Mutating a nanobody against acylphosphatase

The target was acylphosphatase, a small enzyme that hydrolyses acyl phosphates. The site lay across its beta strands and neighbouring loops, and the binder was a 122-residue nanobody.

Target sequence: MKKRLHVLVHGKVQGVNFRWATYEKALQLDLVGWVKNTPDRKVEAIFEGEEEDLEEMLKFVKAGPPASRVRAVGEEFSEPLNKFRDFVIDY

Starting nanobody: QVQLQESGGGLVQAGGSLRLSCAVSGSISDFFEFDWYRQAPGKQRELVASLFYSGNTNYADSVKGRFTITRDNAKNTVYLQMNSLKPEDTAVYYCHAYERGSGYGTERYYYWGQGTQVTVSS

All structures were modelled, so every binding effect here is a prediction rather than a measurement. Residues are numbered sequentially along each chain, not by an antibody scheme. Each step mutated the incumbent, the best design so far, and mutations were carried forward only when the variant replaced it.

1. G103F + Y109E changed two CDR3 residues: Gly103, which grazed target Arg4, and Tyr109, which had no consistent partner. Against the incumbent, the pair was predicted to leave a poorer binder. The variant could not be placed reliably on the target, so neither mutation could be singled out.

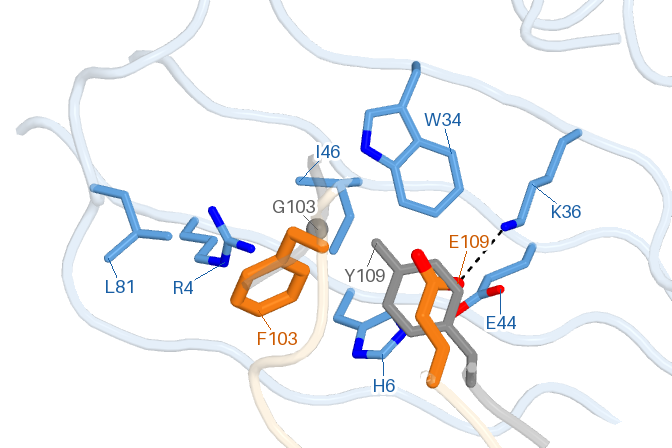
G103F + Y109E with target Arg4, Trp34, Lys36 and Glu44; old side chains are gray, new ones orange and target residues blue. In every panel, a dashed line is a polar contact in that particular model; the text counts only contacts that most of the models share.

2. G103E put an acid in place of the same glycine, beside target Arg4. The variant showed reduced predicted binding. Glu103 only brushed target Arg4, Leu81 and Lys83, while binder Tyr98 lost its packing against target Thr38. The charge formed no salt bridge, so it probably offered little in return.

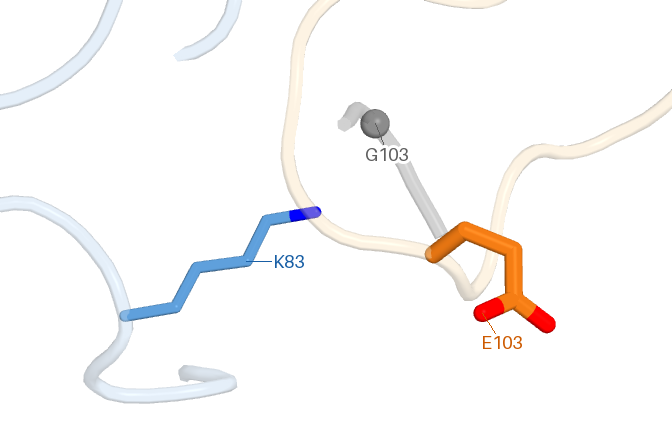
G103E with target Lys83, the old binder overlaid on the new pose.

3. G101L replaced another CDR3 glycine that lay in light contact with target Arg4. The binder's modelled hold tightened, and the variant became the incumbent. Leu101 settled against target His6, Trp34 and Ile46, and binder Tyr104 gained a backbone hydrogen bond to Trp34. Leucine probably covered a largely nonpolar patch that glycine could not reach.

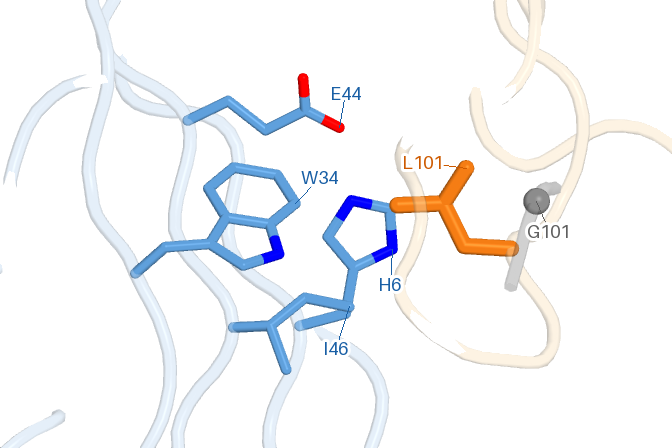
G101L with target His6, Trp34, Glu44 and Ile46.

4. G105Y added a ring in CDR3, where Gly105 had skimmed target Trp34 and Lys36. It rendered the binder less potent in the prediction. Tyr105 rested against Trp34, but binder Tyr104 lost its backbone hydrogen bond to that residue and its packing with target Leu81. In this setting, the ring apparently disturbed its neighbour.

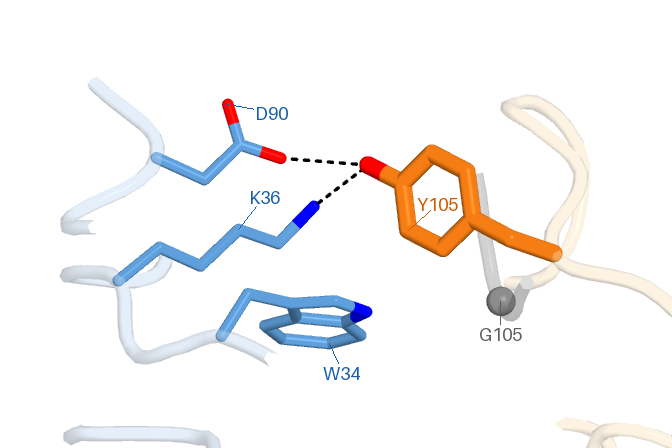
G105Y with target Trp34, Lys36 and Asp90.

5. F32L + L101P altered CDR1 Phe32, which spanned target His6, Leu8 and Gly74 to Glu76, and Leu101, on target His6, Trp34 and Ile46. The pair was predicted to leave a much poorer binder. Leu32 no longer reached Gly74 or Glu75, and Pro101 kept only His6. Binder Thr106 gained contacts, but Tyr37 and Tyr104 each lost a hydrogen bond. Reduced coverage at either mutated position could have been responsible.

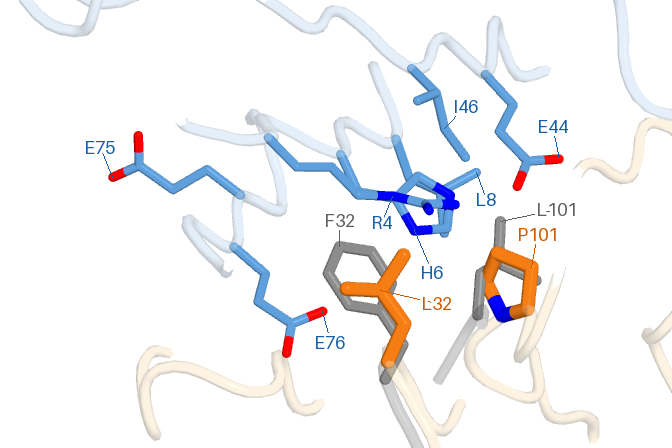
F32L + L101P with target His6, Leu8, Ile46, Glu75 and Glu76.

6. E33A removed a CDR1 carboxylate that hydrogen-bonded to target His10 and formed a salt bridge with Lys42. The variant showed sharply reduced predicted binding. Ala33 merely grazed target Leu8. Binder Tyr98 gained a hydrogen bond to Lys42 but lost target Thr38, and Tyr37 lost its bond to the backbone of target Asp40. The glutamate probably anchored this polar network.

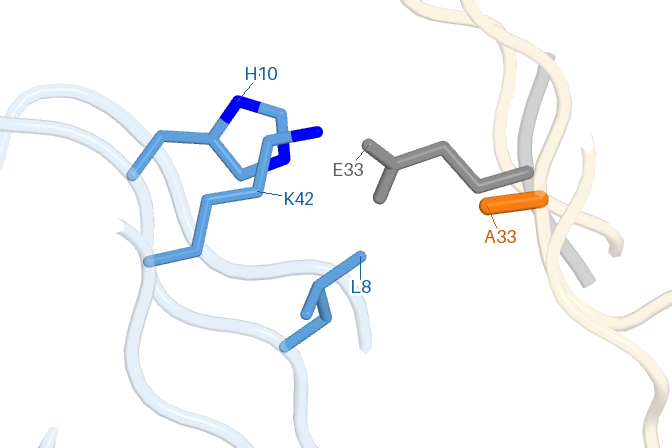
E33A with target Leu8, His10 and Lys42.

7. Y98N + S102R changed CDR3 Tyr98, which lay against target Leu8, Thr38, Asp40 and Lys42 and hydrogen-bonded to Thr38 and Asp40, and Ser102, which brushed target Arg4. The modelled hold loosened greatly. No dependable pose emerged. Losing the ring and placing a positive charge near Arg4 were both plausible causes.

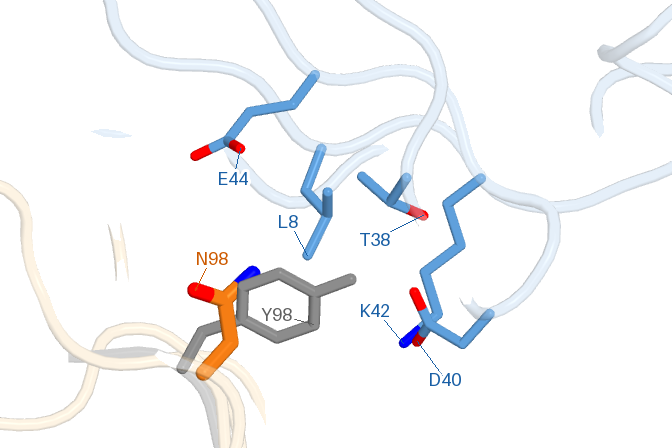
Y98N with target Leu8, Thr38, Asp40 and Lys42.

8. E33A + N58Y removed the links from Glu33 to target His10 and Lys42 and enlarged CDR2 Asn58, which sat against target Ala72. The pair rendered the binder far less potent in the prediction. Tyr58 spread over target His10, Arg71 and Ala72, while binder Phe52 lost Ala72 and Ala33 only skimmed target Leu8. E33A had been very costly alone, and the larger ring did not rescue it.

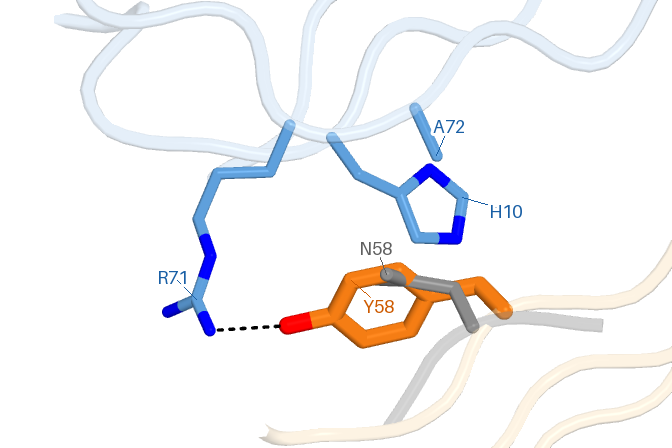
N58Y with target His10, Arg71 and Ala72.

9. Y98V + L101W shrank Tyr98, with its hydrogen bonds to target Thr38 and Asp40, and enlarged Leu101, on target His6, Trp34 and Ile46. Against the incumbent, this was predicted to leave a far poorer binder. Val98 just grazed target Leu8, Trp101 found no lasting contact, and binder backbone bonds to target Arg4 and Trp34 disappeared. Valine was probably too short and tryptophan perhaps too bulky, though neither was tested alone.

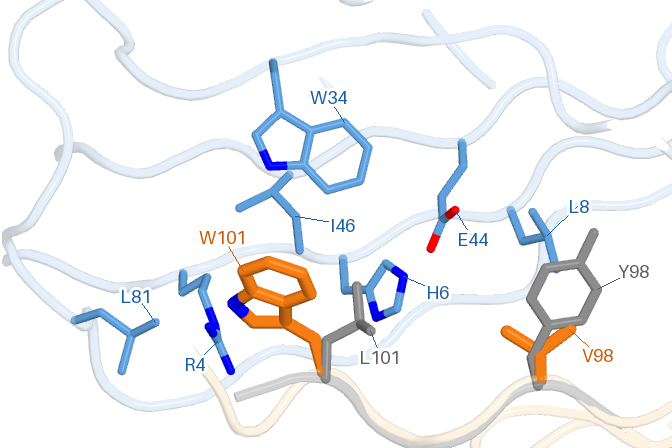
Y98V + L101W with target His6, Leu8, Trp34 and Ile46.

10. G105Y + Y109N replaced Gly105, lightly touching target Trp34 and Lys36, and Tyr109, which by now lay against and hydrogen-bonded to target Lys36 and Glu44. The variant showed improved predicted binding and became the incumbent. Tyr105 covered target Trp34, Val88 and Asp90 and made a backbone hydrogen bond to Lys36. Asn109 kept the bond to Glu44, although binder Leu101 lost His6 and Trp34. Since G105Y alone had hurt, the smaller residue at 109 may have made room for the ring; Y109N was not tried separately.

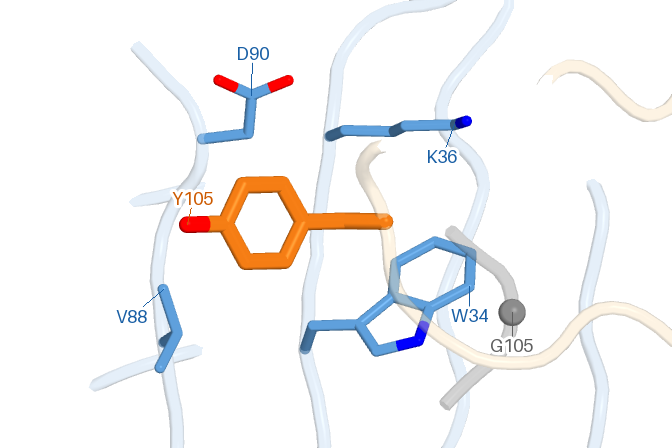
G105Y with target Trp34, Lys36, Val88 and Asp90, the old binder overlaid on the new pose.

11. R100T replaced the CDR3 arginine that formed a salt bridge with target Glu76. The modelled hold loosened markedly. Thr100 made only glancing contact with Glu76, and binder Tyr98 gained packing with target Glu44. Threonine lacked both the reach and the charge for the bridge, which likely explained the loss.

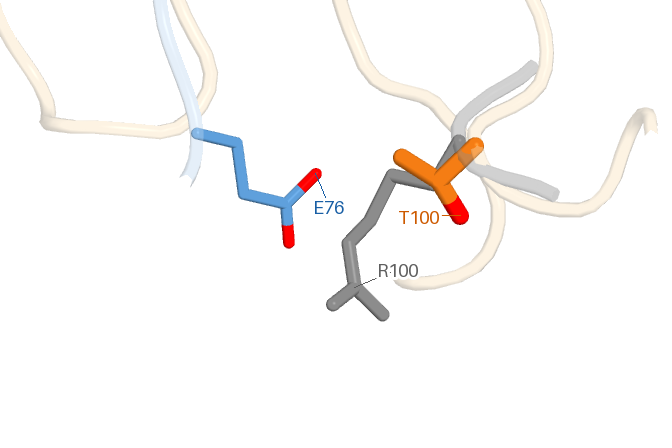
R100T with target Glu76.

12. D35G removed a CDR1 aspartate that paired with target Lys42 but also sat near the like-charged target Asp40. It rendered the binder much less potent in the prediction. Gly35 had no regular partner, binder His96 lost contact with Asp40, and Tyr37 lost its bond to that residue's backbone. The salt bridge and local support apparently outweighed any repulsion.

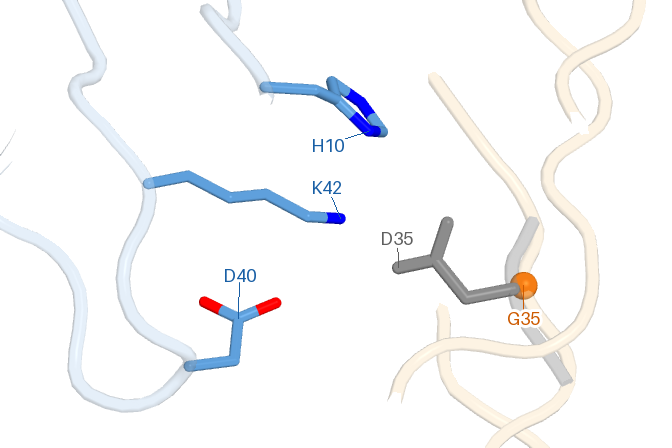
D35G with target His10, Asp40 and Lys42.

13. F32N + Y53K exchanged two aromatics for polar residues: Phe32, across target His6 to Leu8 and Gly74 to Glu76, and CDR2 Tyr53, against Glu76. The pair was predicted to leave a much poorer binder. Its position on the target was uncertain. Losing the broad Phe32 contact was a plausible cause, but the mutations were not separated.

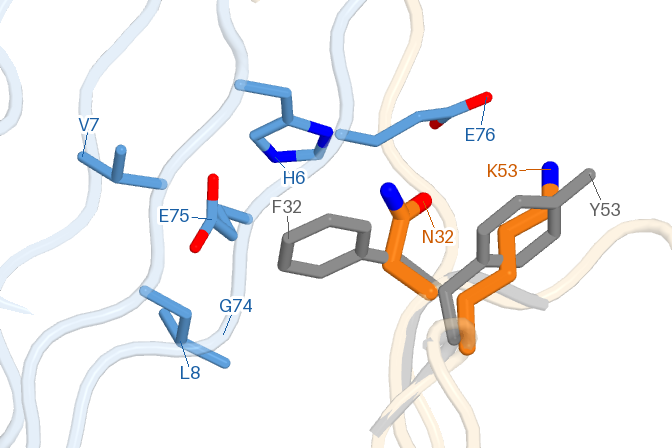
F32N + Y53K with target His6, Leu8, Gly74 and Glu76, the variant overlaid on the earlier pose.

14. Y53P substituted proline for the tyrosine resting against target Glu76. The variant showed improved predicted binding and became the incumbent. Pro53 kept that contact, while binder Leu101 packed against target Trp34 and Ile46 and took over from Ser102 a backbone hydrogen bond to target Arg4. Proline may have steadied CDR2, but its own contact did not explain the gain.

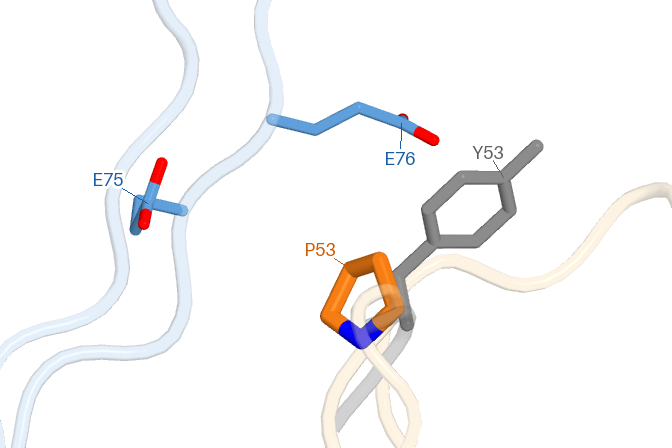
Y53P with target Glu75 and Glu76.

15. N58L made the residue against target Ala72 nonpolar. The modelled hold was essentially unchanged, and the incumbent stayed. Leu58 touched both Ala72 and target His10, while binder Tyr104 lost target Lys83. As in step 8, extra contact here brought no evident benefit.

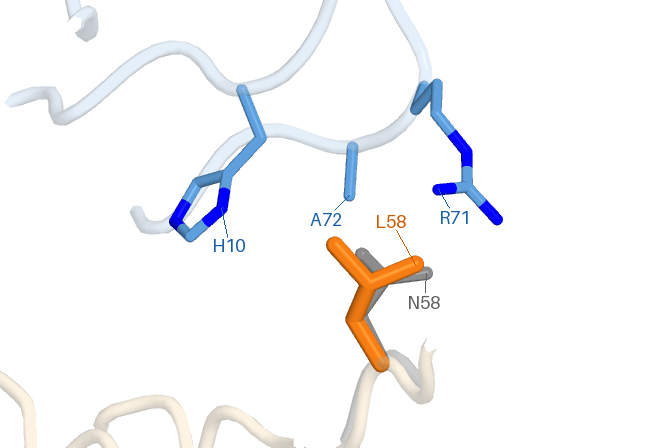
N58L with target His10, Arg71 and Ala72.

16. E33A was applied to the current incumbent, where Glu33 lay against target Leu8 and bonded to His10 and Lys42. It rendered the binder less potent in the prediction, though less severely than in step 6. Ala33 only brushed Leu8. This time no other contacts were lost, which pointed to the glutamate's own interactions as valuable.

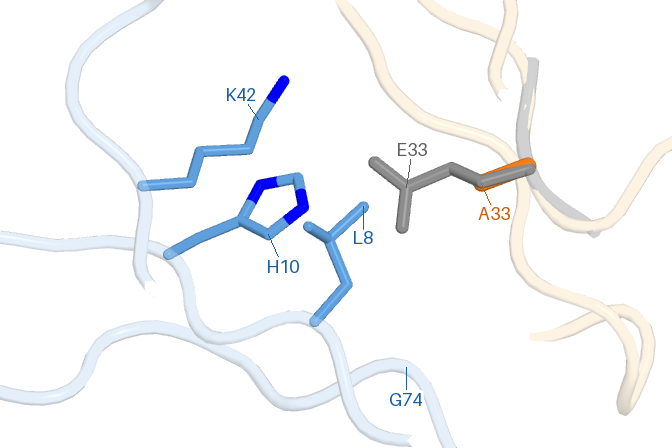
E33A with target Leu8, His10, Lys42 and Gly74.

17. G103E + Y104V changed Gly103, now grazing target Leu81, and Tyr104, against target Lys83. The pair was predicted to leave binding about the same and was not kept. Glu103 skimmed target Arg4 and Leu81. Val104 met target Lys83 and Phe84 and made a backbone hydrogen bond to Trp34, while binder Tyr105 traded target Val88 and Asp90 for Tyr91. Gains and losses may have cancelled.

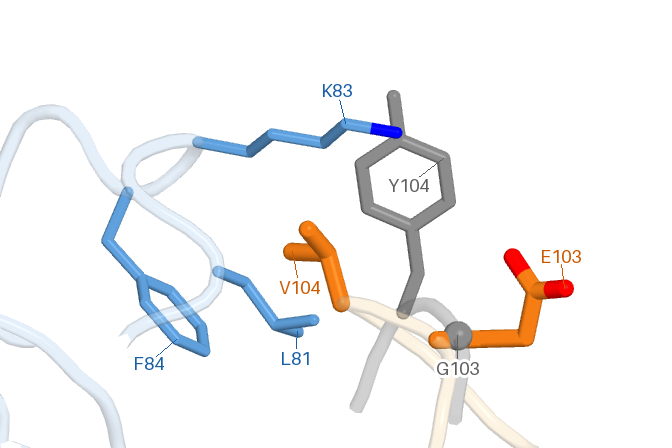
G103E + Y104V with target Leu81, Lys83 and Phe84.

18. T106P replaced a CDR3 threonine with no persistent target contact. The variant showed practically unchanged predicted binding, so the incumbent remained. Pro106 made a backbone hydrogen bond to target Tyr91, while binder Tyr105 exchanged target Val88 and Asp90 for Phe84. The loop seemed to find an equivalent arrangement.

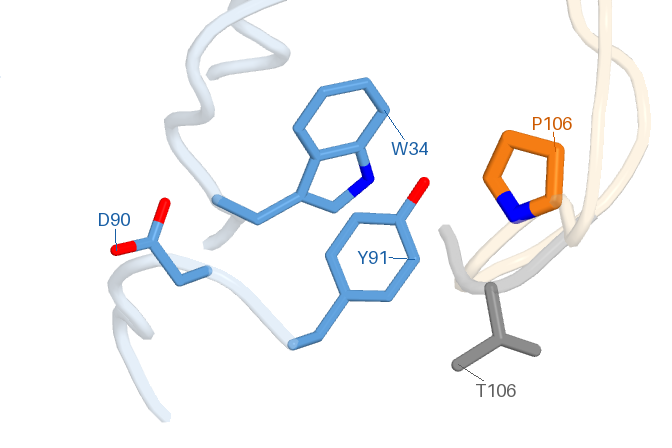
T106P with target Trp34, Asp90 and Tyr91.

The best design came from step 14 and carried Y53P + G101L + G105Y + Y109N. It was predicted to bind far better than the start, with a confidently modelled interface.

Final nanobody: QVQLQESGGGLVQAGGSLRLSCAVSGSISDFFEFDWYRQAPGKQRELVASLFPSGNTNYADSVKGRFTITRDNAKNTVYLQMNSLKPEDTAVYYCHAYERLSGYYTERNYYWGQGTQVTVSS

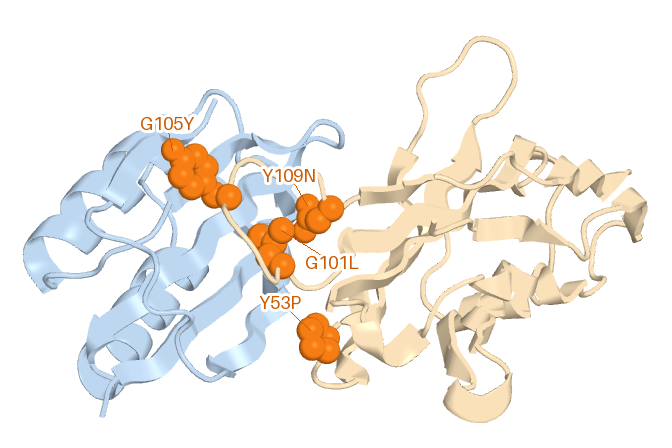
The final complex, with the target pale blue, the binder pale orange and side chains differing from the start as orange spheres.

The predictions favored charge pairing at the centre of the site: binder Glu33 and Asp35 against target Lys42, with Glu33 also bonding to His10, and binder Arg100 against target Glu76. Replacing any of these alone with a small neutral residue was costly. They also favored keeping binder Phe32 across the strands near target Leu8 and Gly74, and Tyr98 bonded to target Thr38 and Asp40, although those two were only mutated in combinations.

The predicted gains came from leucine at binder position 101 over target Trp34 and Ile46, proline at 53 beside target Glu76, and tyrosine at 105 over target Trp34, Val88 and Asp90 when accompanied by asparagine at 109. Binder positions 58, 104 and 106 tolerated some change without benefit. The models argued against removing the charged anchors, shrinking the aromatics at 32 and 98, or adding bulk and charge to CDR3 at the expense of neighbouring contacts.